Designing a nanobody against a Roadblock/LAMTOR2 domain protein from Thermoprotei

The surface that the nanobody covers is formed mainly by a helix near the C-terminus of the target, a Roadblock/LAMTOR2 domain-containing protein from Thermoprotei. Neighbouring loops and the end of the first helix complete a patch of mixed aromatic, aliphatic and charged side chains. All structures and binding outcomes described here come from computation, not measurement.

Target sequence: MRLEEMLAELVRKSMGELERAVVATQDGVVVAASNPSELDDLVAALGAAVVAGCDEAFKQHFSAGVSEVMVELDDGRRVLLRGLGDKILCLVTRRSPNLGLVYYLLDRYAGQLAEAGGGEGG

Starting nanobody: QVQLQESGGGLVQAGGSLRLSCATSTHISDRNFFAWFRQAPGKEREFVAVLFVEQGFTDYANSVKNRFTISRDNAKNTVYLQMNSLKPEDTAVYYCAALPKDGKFPKGYKNGNWGQGTQVTVSS

Modelled complex:
């Protein structure tokens, strides 16, 4: 299954909790998106910058890298940024999401997404 | 703290069916999800099925998919696990777990939000 199709399936399975899913390179370039949009480039670039900045800072002071970052927007949406092999998975939620379901889906499907992302996004 | 009571286990021949019940002390809509887990002798507790209450989302472990169905009866404050086409490999103690709406799945089961369990034995 193609990475784009897997991302679309993830959003569909979320029952409305996820608005979009994007996979980006560490440099912030879009590899795949669940529902292509003008926002994908922005989400990818910001996600990569946030993850890289947080990871560098915490490694320096805590000797531990960052595996994920959760950003809450002032309208109640969440942006979840999580390492996906050598890529970054970026999830944008609806307002006030059921994070339990979001994390269940991540746990269920992250390995499959990592394998597909490694094969496609080089 | 929610109180959970599993029932409906028993001895059944391979290919048979059982329906497990998980009675809860609070209204089902007060919970984020209900899940079923099982533990066979000498093995770790493993995930079986989940129901996210508000969304109506259900999912299953690959080993039981298409044979087991999780469901609920709000009036009886009870969650069910219908188990069809049972195999000897399904022999285990089955546990029900639940978390509040803001809990992370599956962390609730680590904190002892389990019932006492009900034994299911599938004979060949």
């Amino acid at each position: 299954m193609r990475l784009e199709e897997m991302l679309a399936e993830l959003v569909r399975k979320s029952m409305g909790e996820l608005e979009r899913a994007v996979v980006a390179t560490q440099d912030g370039v879009v590899v795949a998106a669940s529902n292509p949009s003008e926002l994908d480039d922005l989400v990818a670039a910001l996600g990569a910058a946030v993850v890289a900045g947080c990871d560098e800072a915490f490694k320096q002071h805590f000797s531990a890298g960052v595996s994920e970052v959760m950003v809450e927007l002032d309208d109640g949406r969440r942006v979840l940024l999580r390492g996906l092999g050598d890529k970054i998975l970026c999830l944008v939620t609806r307002r006030s999401p059921n994070l339990g379901l979001v994390y269940y889906l991540l746990d269920r499907y992250a390995g499959q997404l990592a394998e597909a992302g490694g094969g496609e996004g080089g | 703290q929610v109180q959970l009571q599993e029932s409906g286990g028993g001895l059944v021949q391979a290919g048979g069916s059982l329906r497990l019940s998980c009675a809860t002390s609070t209204h089902i809509s007060d919970r984020n999800f209900f899940a079923w887990f099982r533990q066979a002798p000498g093995k770790e507790r493993e995930f079986v099925a989940v129901l996210f209450v508000e969304q109506g989302f259900t999912d299953y472990a690959n080993s039981v998919k298409n044979r087991f169905t999780i469901s609920r009866d709000n009036a009886k404050n009870t969650v069910y696990l219908q188990m069809n086409s049972l195999k000897p490999e399904d022999t285990a103690v089955y546990y029900c777990a639940a978390l509040p709406k803001d809990g992370k799945f599956p962390k609730g089961y680590k904190n002892g939000n389990w019932g006492q369990g009900t034994q299911v034995t599938v004979s060949s």

Residues are numbered sequentially along each chain, without an antibody numbering scheme, and edits always refer to the binder. At the start, the binder's Phe47, Val50, Phe52, Phe57 and Asp59 surround target Tyr104. Its Asp59, Asn62 and Tyr60 backbone engage target Arg108, while its Asn32 and Gln55 hydrogen-bond to target Asn98. Each design is built on and compared with the working design, the best so far, which is initially this nanobody.

The first design, p.Asn32Glu + p.Asp59Ala, comes out far behind in the prediction. No reliable binding mode emerges, so new contacts cannot be read. Alanine cannot reproduce Asp59's salt bridge to target Arg108 or its hydrogen bond to target Tyr104, and glutamate may fit poorly where Asn32 meets target Asn98.

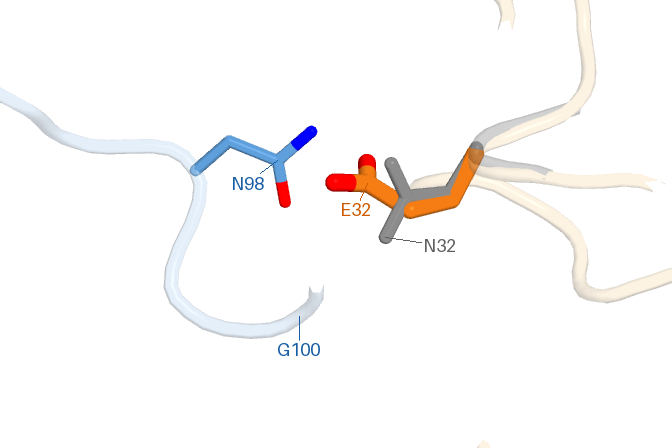
The p.Asn32Glu variant is laid onto the earlier pose near target Asn98 and Gly100, with the old side chain gray, the new one orange and target residues blue. The close-ups each come from a single predicted structure, whose polar contacts are dashed; the text goes by what most predictions agree on, which may be fewer bonds.

With p.Gln55Asn + p.Asp59Leu, predicted affinity falls sharply, and the complex is again uncertain. In CDR2, Gln55 hydrogen-bonds to target Glu17 and Asn98, which the shorter asparagine may struggle to reach. Leucine, meanwhile, offers no charge to target Arg108.

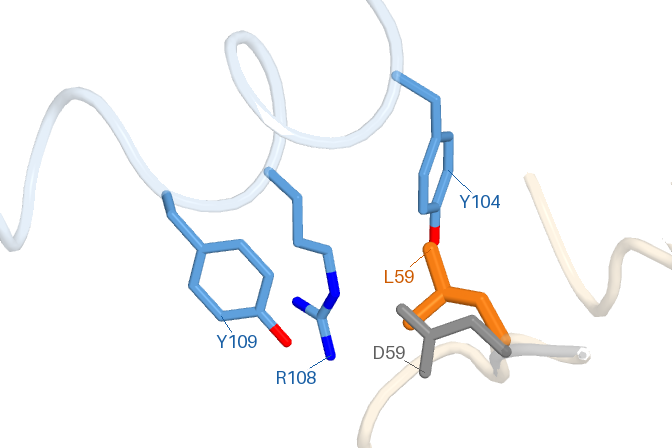
The p.Asp59Leu edit is overlaid on the earlier pose beside target Tyr104, Arg108 and Tyr109.

The CDR3 pair p.Lys107Arg + p.Gly112Val is predicted to boost binding and becomes the working design. Lys107 has no lasting contact, whereas Arg107 forms salt bridges with target Glu68 and Asp107 and lies against target Tyr103. Its broad guanidinium group probably suits this acidic, aromatic patch despite the nearby positive charge of target Arg82. Position 112 stays off the target, though an indirect contribution remains possible. Elsewhere, binder Asp59 gains a hydrogen bond to target Tyr109, and Phe57 leaves target Met15.

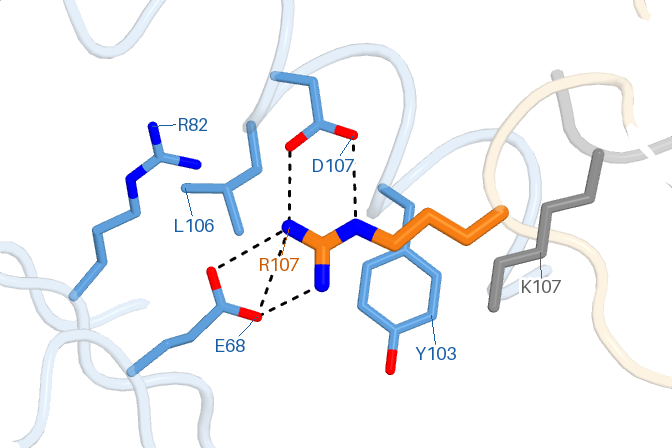
The p.Lys107Arg edit is shown near target Glu68, Arg82, Tyr103 and Asp107, with the old binder laid onto the new pose.

Next, p.Val50Gly + p.Asp59Met is predicted to bind far more weakly, with no dependable placement on the target. Glycine removes a side chain that rests against target Tyr104, and methionine cannot replace the polar bonds of Asp59. Either loss could loosen the hold on that tyrosine.

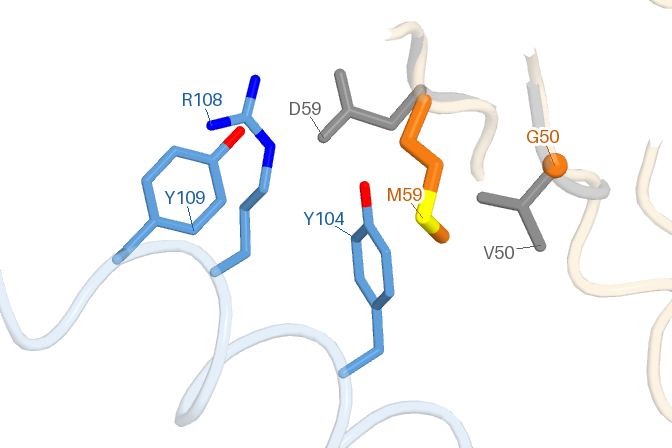
The p.Val50Gly + p.Asp59Met edits are overlaid on the earlier pose around target Tyr104, Arg108 and Tyr109.

Predicted affinity also falls steeply for p.Phe52Asp + p.Phe57Asp, whose orientation is unresolved. Phe52 covers target Gly100, Leu101 and Tyr104, while Phe57 spans target Lys13, Leu101, Tyr104 and Leu105. Small, charged carboxylates would cover less of this largely nonpolar surface and be costly to strip of water.

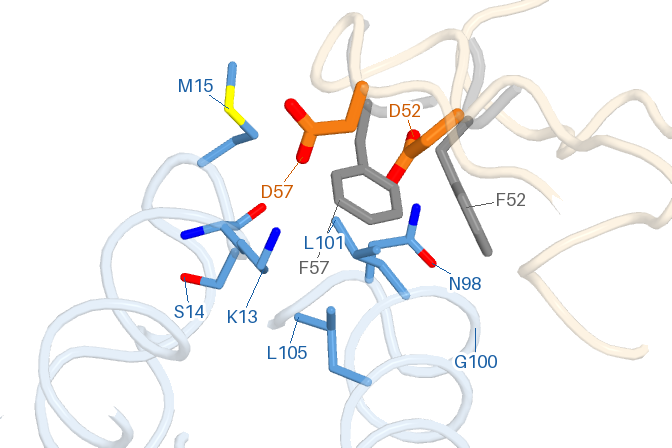
The p.Phe52Asp + p.Phe57Asp edits are overlaid on the earlier pose near target Lys13, Gly100, Leu101 and Leu105.

The design p.Val50Arg + p.Tyr109Met finishes far behind in the prediction and yields no trustworthy complex. A long, charged arginine plausibly crowds the space where Val50 meets target Tyr104. The second edit removes a CDR3 ring that only grazes the same residue.

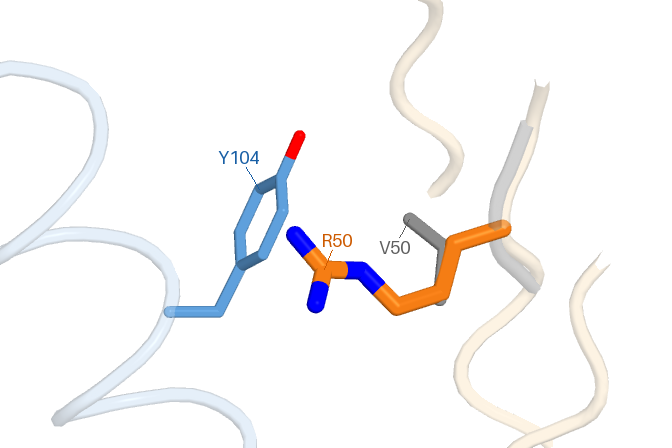
The p.Val50Arg edit is overlaid on the earlier pose next to target Tyr104.

Combining p.Asp59Tyr + p.Tyr109Asn is predicted to diminish binding greatly, leaving the binder without a settled position. Tyrosine can hydrogen-bond, but it is bulky and neutral, so it cannot keep Asp59's salt bridge to target Arg108. Losing the ring at binder position 109 may add to the cost.

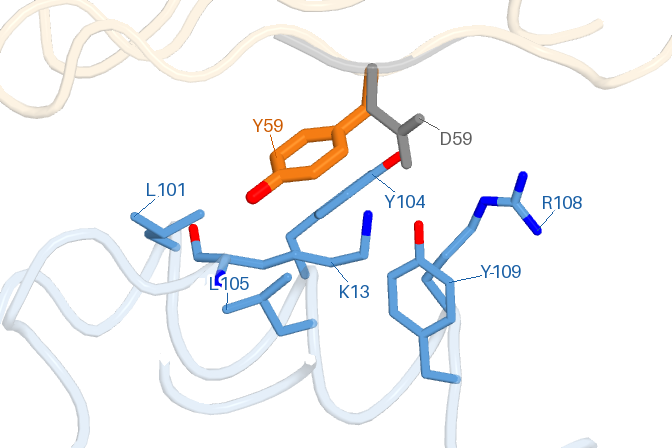
The p.Asp59Tyr edit is overlaid on the earlier pose among target Tyr104, Leu105, Arg108 and Tyr109.

For p.Asn32Asp + p.Arg107Tyr, predicted affinity drops a long way. Asp32 preserves the hydrogen bond to target Asn98, and Tyr107 still lies against target Tyr103, but the salt bridges to target Glu68 and Asp107 disappear. Binder Asp59 also loses its bond to target Tyr109, while Phe57 regains target Met15. The missing positive charge is the likeliest cause, although the new negative charge in CDR1 may contribute.

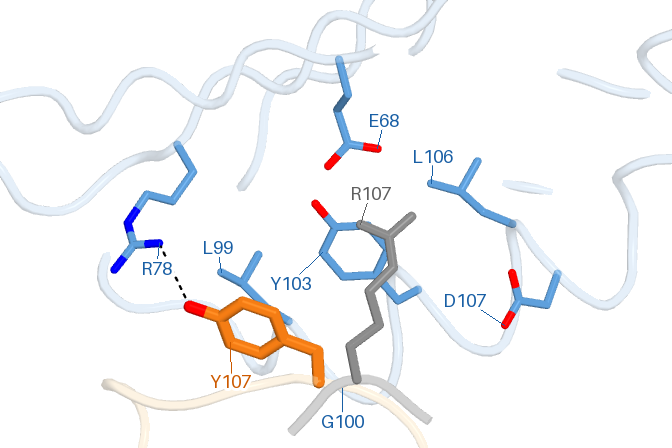
The p.Arg107Tyr edit is shown with target Glu68, Tyr103 and Asp107.

The pair p.Phe57Tyr + p.Tyr109Thr is predicted to bind much more weakly. Tyr57 keeps the phenylalanine's contacts and adds target Met15, while Thr109 gives up only a glancing touch on target Tyr104. These contacts do not explain so large a fall.

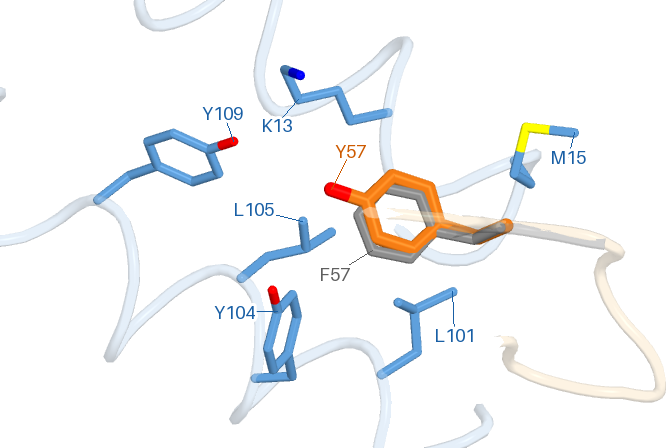
The p.Phe57Tyr edit is shown among target Lys13, Met15, Leu101, Tyr104 and Leu105.

With p.Asn32Asp + p.Asp59Leu, the design lands far behind in the prediction and has no credible docked arrangement. Since Asp32 can still bond to target Asn98 in an earlier design, suspicion falls more on Leu59, which cannot make polar bonds to target Tyr104, Arg108 or Tyr109.

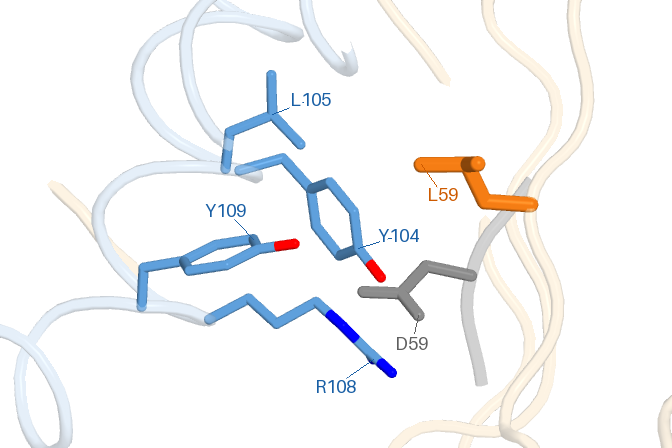
The p.Asp59Leu edit is shown with target Tyr104, Leu105, Arg108 and Tyr109.

The edits p.Arg107Phe + p.Tyr109Ser are predicted to diminish binding. Phe107 trades the arginine's salt bridges and its contact with target Tyr103 for packing against target Tyr104, Asp107 and Arg108, and Ser109 makes no steady contact. Binder Phe105 now reaches target Tyr104 and Phe57 reaches target Met15, but Asp59 loses target Tyr109. The added packing apparently does not repay these losses.

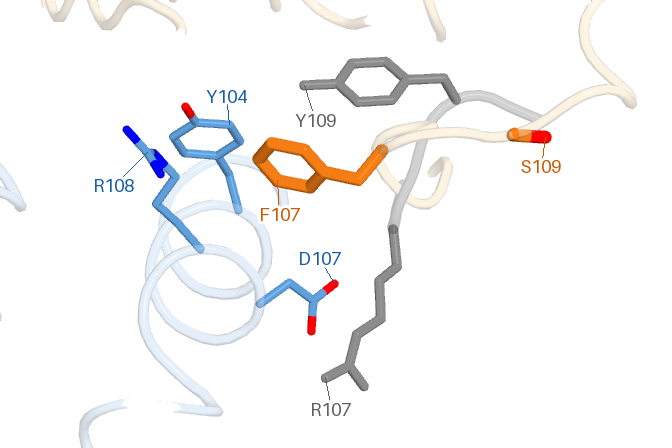
The p.Arg107Phe + p.Tyr109Ser edits are shown near target Tyr104, Asp107 and Arg108, with the old binder laid onto the new pose.

Predicted affinity falls heavily with p.Phe52Leu + p.Arg107His, and no clear binding mode remains. Leucine is hydrophobic but lacks the flat face that Phe52 lays over target Gly100. Histidine, shorter than arginine and mostly neutral, is unlikely to bridge target Glu68 and Asp107.

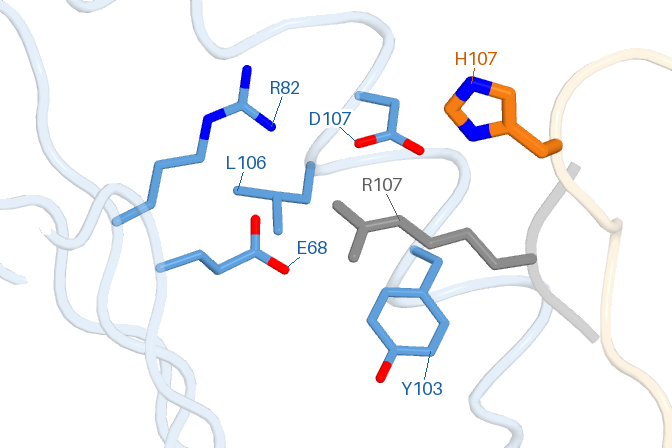
The p.Arg107His edit is overlaid on the earlier pose near target Glu68, Arg82, Tyr103 and Asp107.

The design p.Asn32Ser + p.Phe52Val is predicted to bind far more weakly, and its placement is doubtful. Both side chains shrink, so serine may fall short of target Asn98 while valine leaves the start of the target helix less covered.

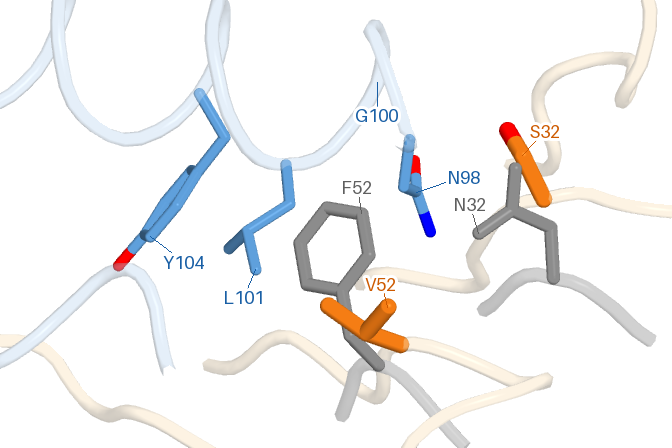
The p.Asn32Ser + p.Phe52Val edits are shown with target Asn98, Gly100, Leu101 and Tyr104.

Pairing p.Phe52Val + p.Pro106Phe puts the design far behind in the prediction. Val52 retains target Leu101 but loses Gly100 and Tyr104, which binder Phe33 now touches. Whereas Pro106 sits on target Leu99 and Gly100, Phe106 lies against target Tyr104, Asp107 and Arg108. Binder Gln55 parts from target Met15 and Glu17, although Phe57 picks up Met15. The interface seems to rearrange without recovering its fit.

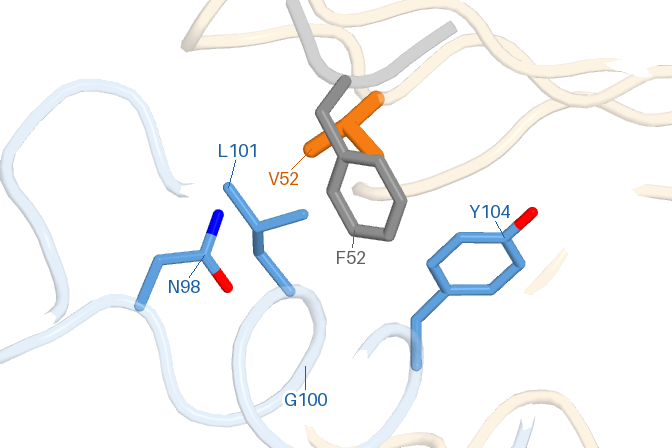
The p.Phe52Val edit is shown beside target Asn98, Gly100, Leu101 and Tyr104.

Under p.Phe52Trp + p.Phe57Trp, predicted affinity falls sharply and no convincing complex forms. Both positions remain aromatic, but two larger rings may not fit where the phenylalanines share target Leu101 and Tyr104.

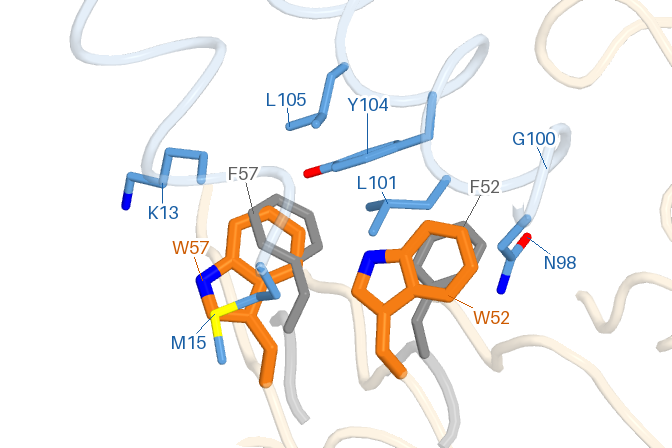
The p.Phe52Trp + p.Phe57Trp edits are shown among target Lys13, Gly100, Leu101, Tyr104 and Leu105.

The design p.Arg31Leu + p.Gln55Glu comes out ahead in the prediction and becomes the working design. Position 31 in CDR1 has no steady target contact before or after. Glu55 keeps the glutamine's packing against target Met15, Glu17, Asn98 and Leu101 and its hydrogen bond to Asn98, but the bond to Glu17 gives way to a close approach of like charges. The contacts therefore do not account for the gain, and neither edit can be credited alone.

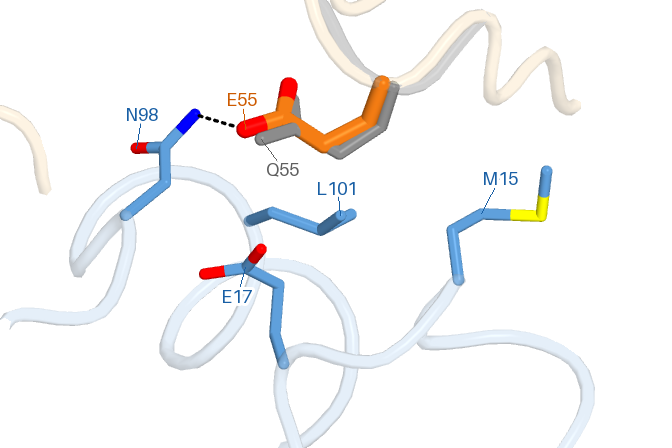
The p.Gln55Glu edit is shown with target Met15, Glu17, Asn98 and Leu101.

The CDR3 edits p.Asp102Asn + p.Phe105Asn are predicted to diminish binding severely. Neither position holds the target before or after. However, binder Pro106 leaves target Gly100 and meets Tyr103, while binder Tyr109 settles against target Tyr103 and Tyr104. This suggests an indirect effect on the shape of the loop.

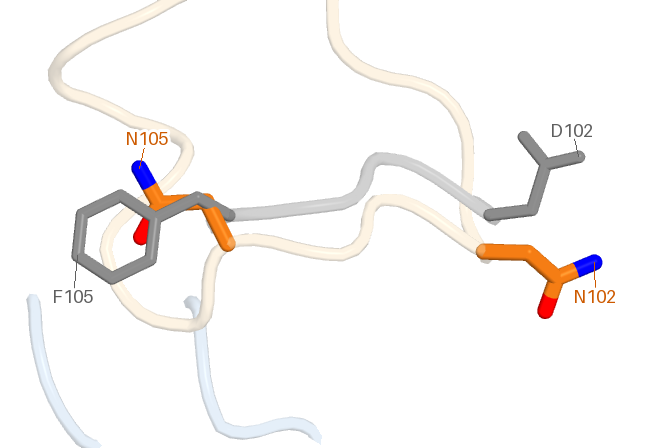
The p.Asp102Asn + p.Phe105Asn edits are shown with no target residue close enough to draw.

With p.Phe105Asn + p.Tyr109Trp, the binder is predicted to bind more tightly, and both edits are kept. Asn105 stays clear of the target, while Trp109 packs against target Tyr104, which the old tyrosine only brushes. The larger indole ring probably closes that gap. Because Asn105 appears here too, the preceding loss more likely involves p.Asp102Asn, alone or in combination.

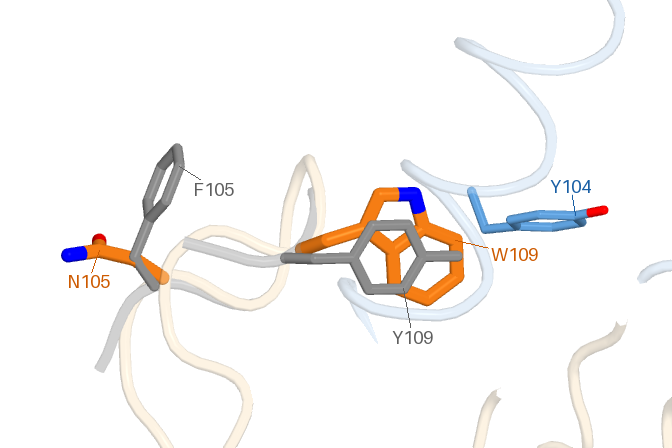
The p.Phe105Asn + p.Tyr109Trp edits are shown with target Tyr104.

This design is the best overall. It carries p.Arg31Leu + p.Gln55Glu + p.Phe105Asn + p.Lys107Arg + p.Tyr109Trp + p.Gly112Val, has a confidently modelled interface, and is predicted to bind far more tightly than the starting nanobody.

Final nanobody: QVQLQESGGGLVQAGGSLRLSCATSTHISDLNFFAWFRQAPGKEREFVAVLFVEEGFTDYANSVKNRFTISRDNAKNTVYLQMNSLKPEDTAVYYCAALPKDGKNPRGWKNVNWGQGTQVTVSS

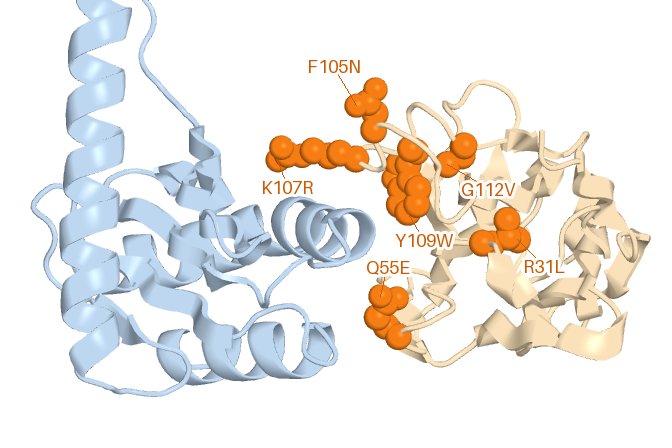
The whole final complex is shown with the target pale blue, the binder pale orange and the side chains that differ from the start as orange spheres.

Since every design changes two residues, the preferences of this target are inferences. The predictions favor enclosing target Tyr104 with the binder's Phe47, Val50, Phe52, Phe57 and a large aromatic ring at position 109, with the CDR2 phenylalanines also covering target Leu101. They favor complementary charges on either side: binder Asp59 against target Arg108, and binder Arg107 against target Glu68 and Asp107. At the rim, binder Asn32 and a glutamine or glutamate at position 55 supply hydrogen bonds to target Asn98, while Pro106 caps target Leu99 and Gly100.

The predictions argue against neutral side chains at binder positions 59 and 107, against glycine or arginine at 50, and against smaller, larger or more polar replacements for Phe52 and Phe57. They also advise care with binder Asp102, which may support CDR3 without touching the target.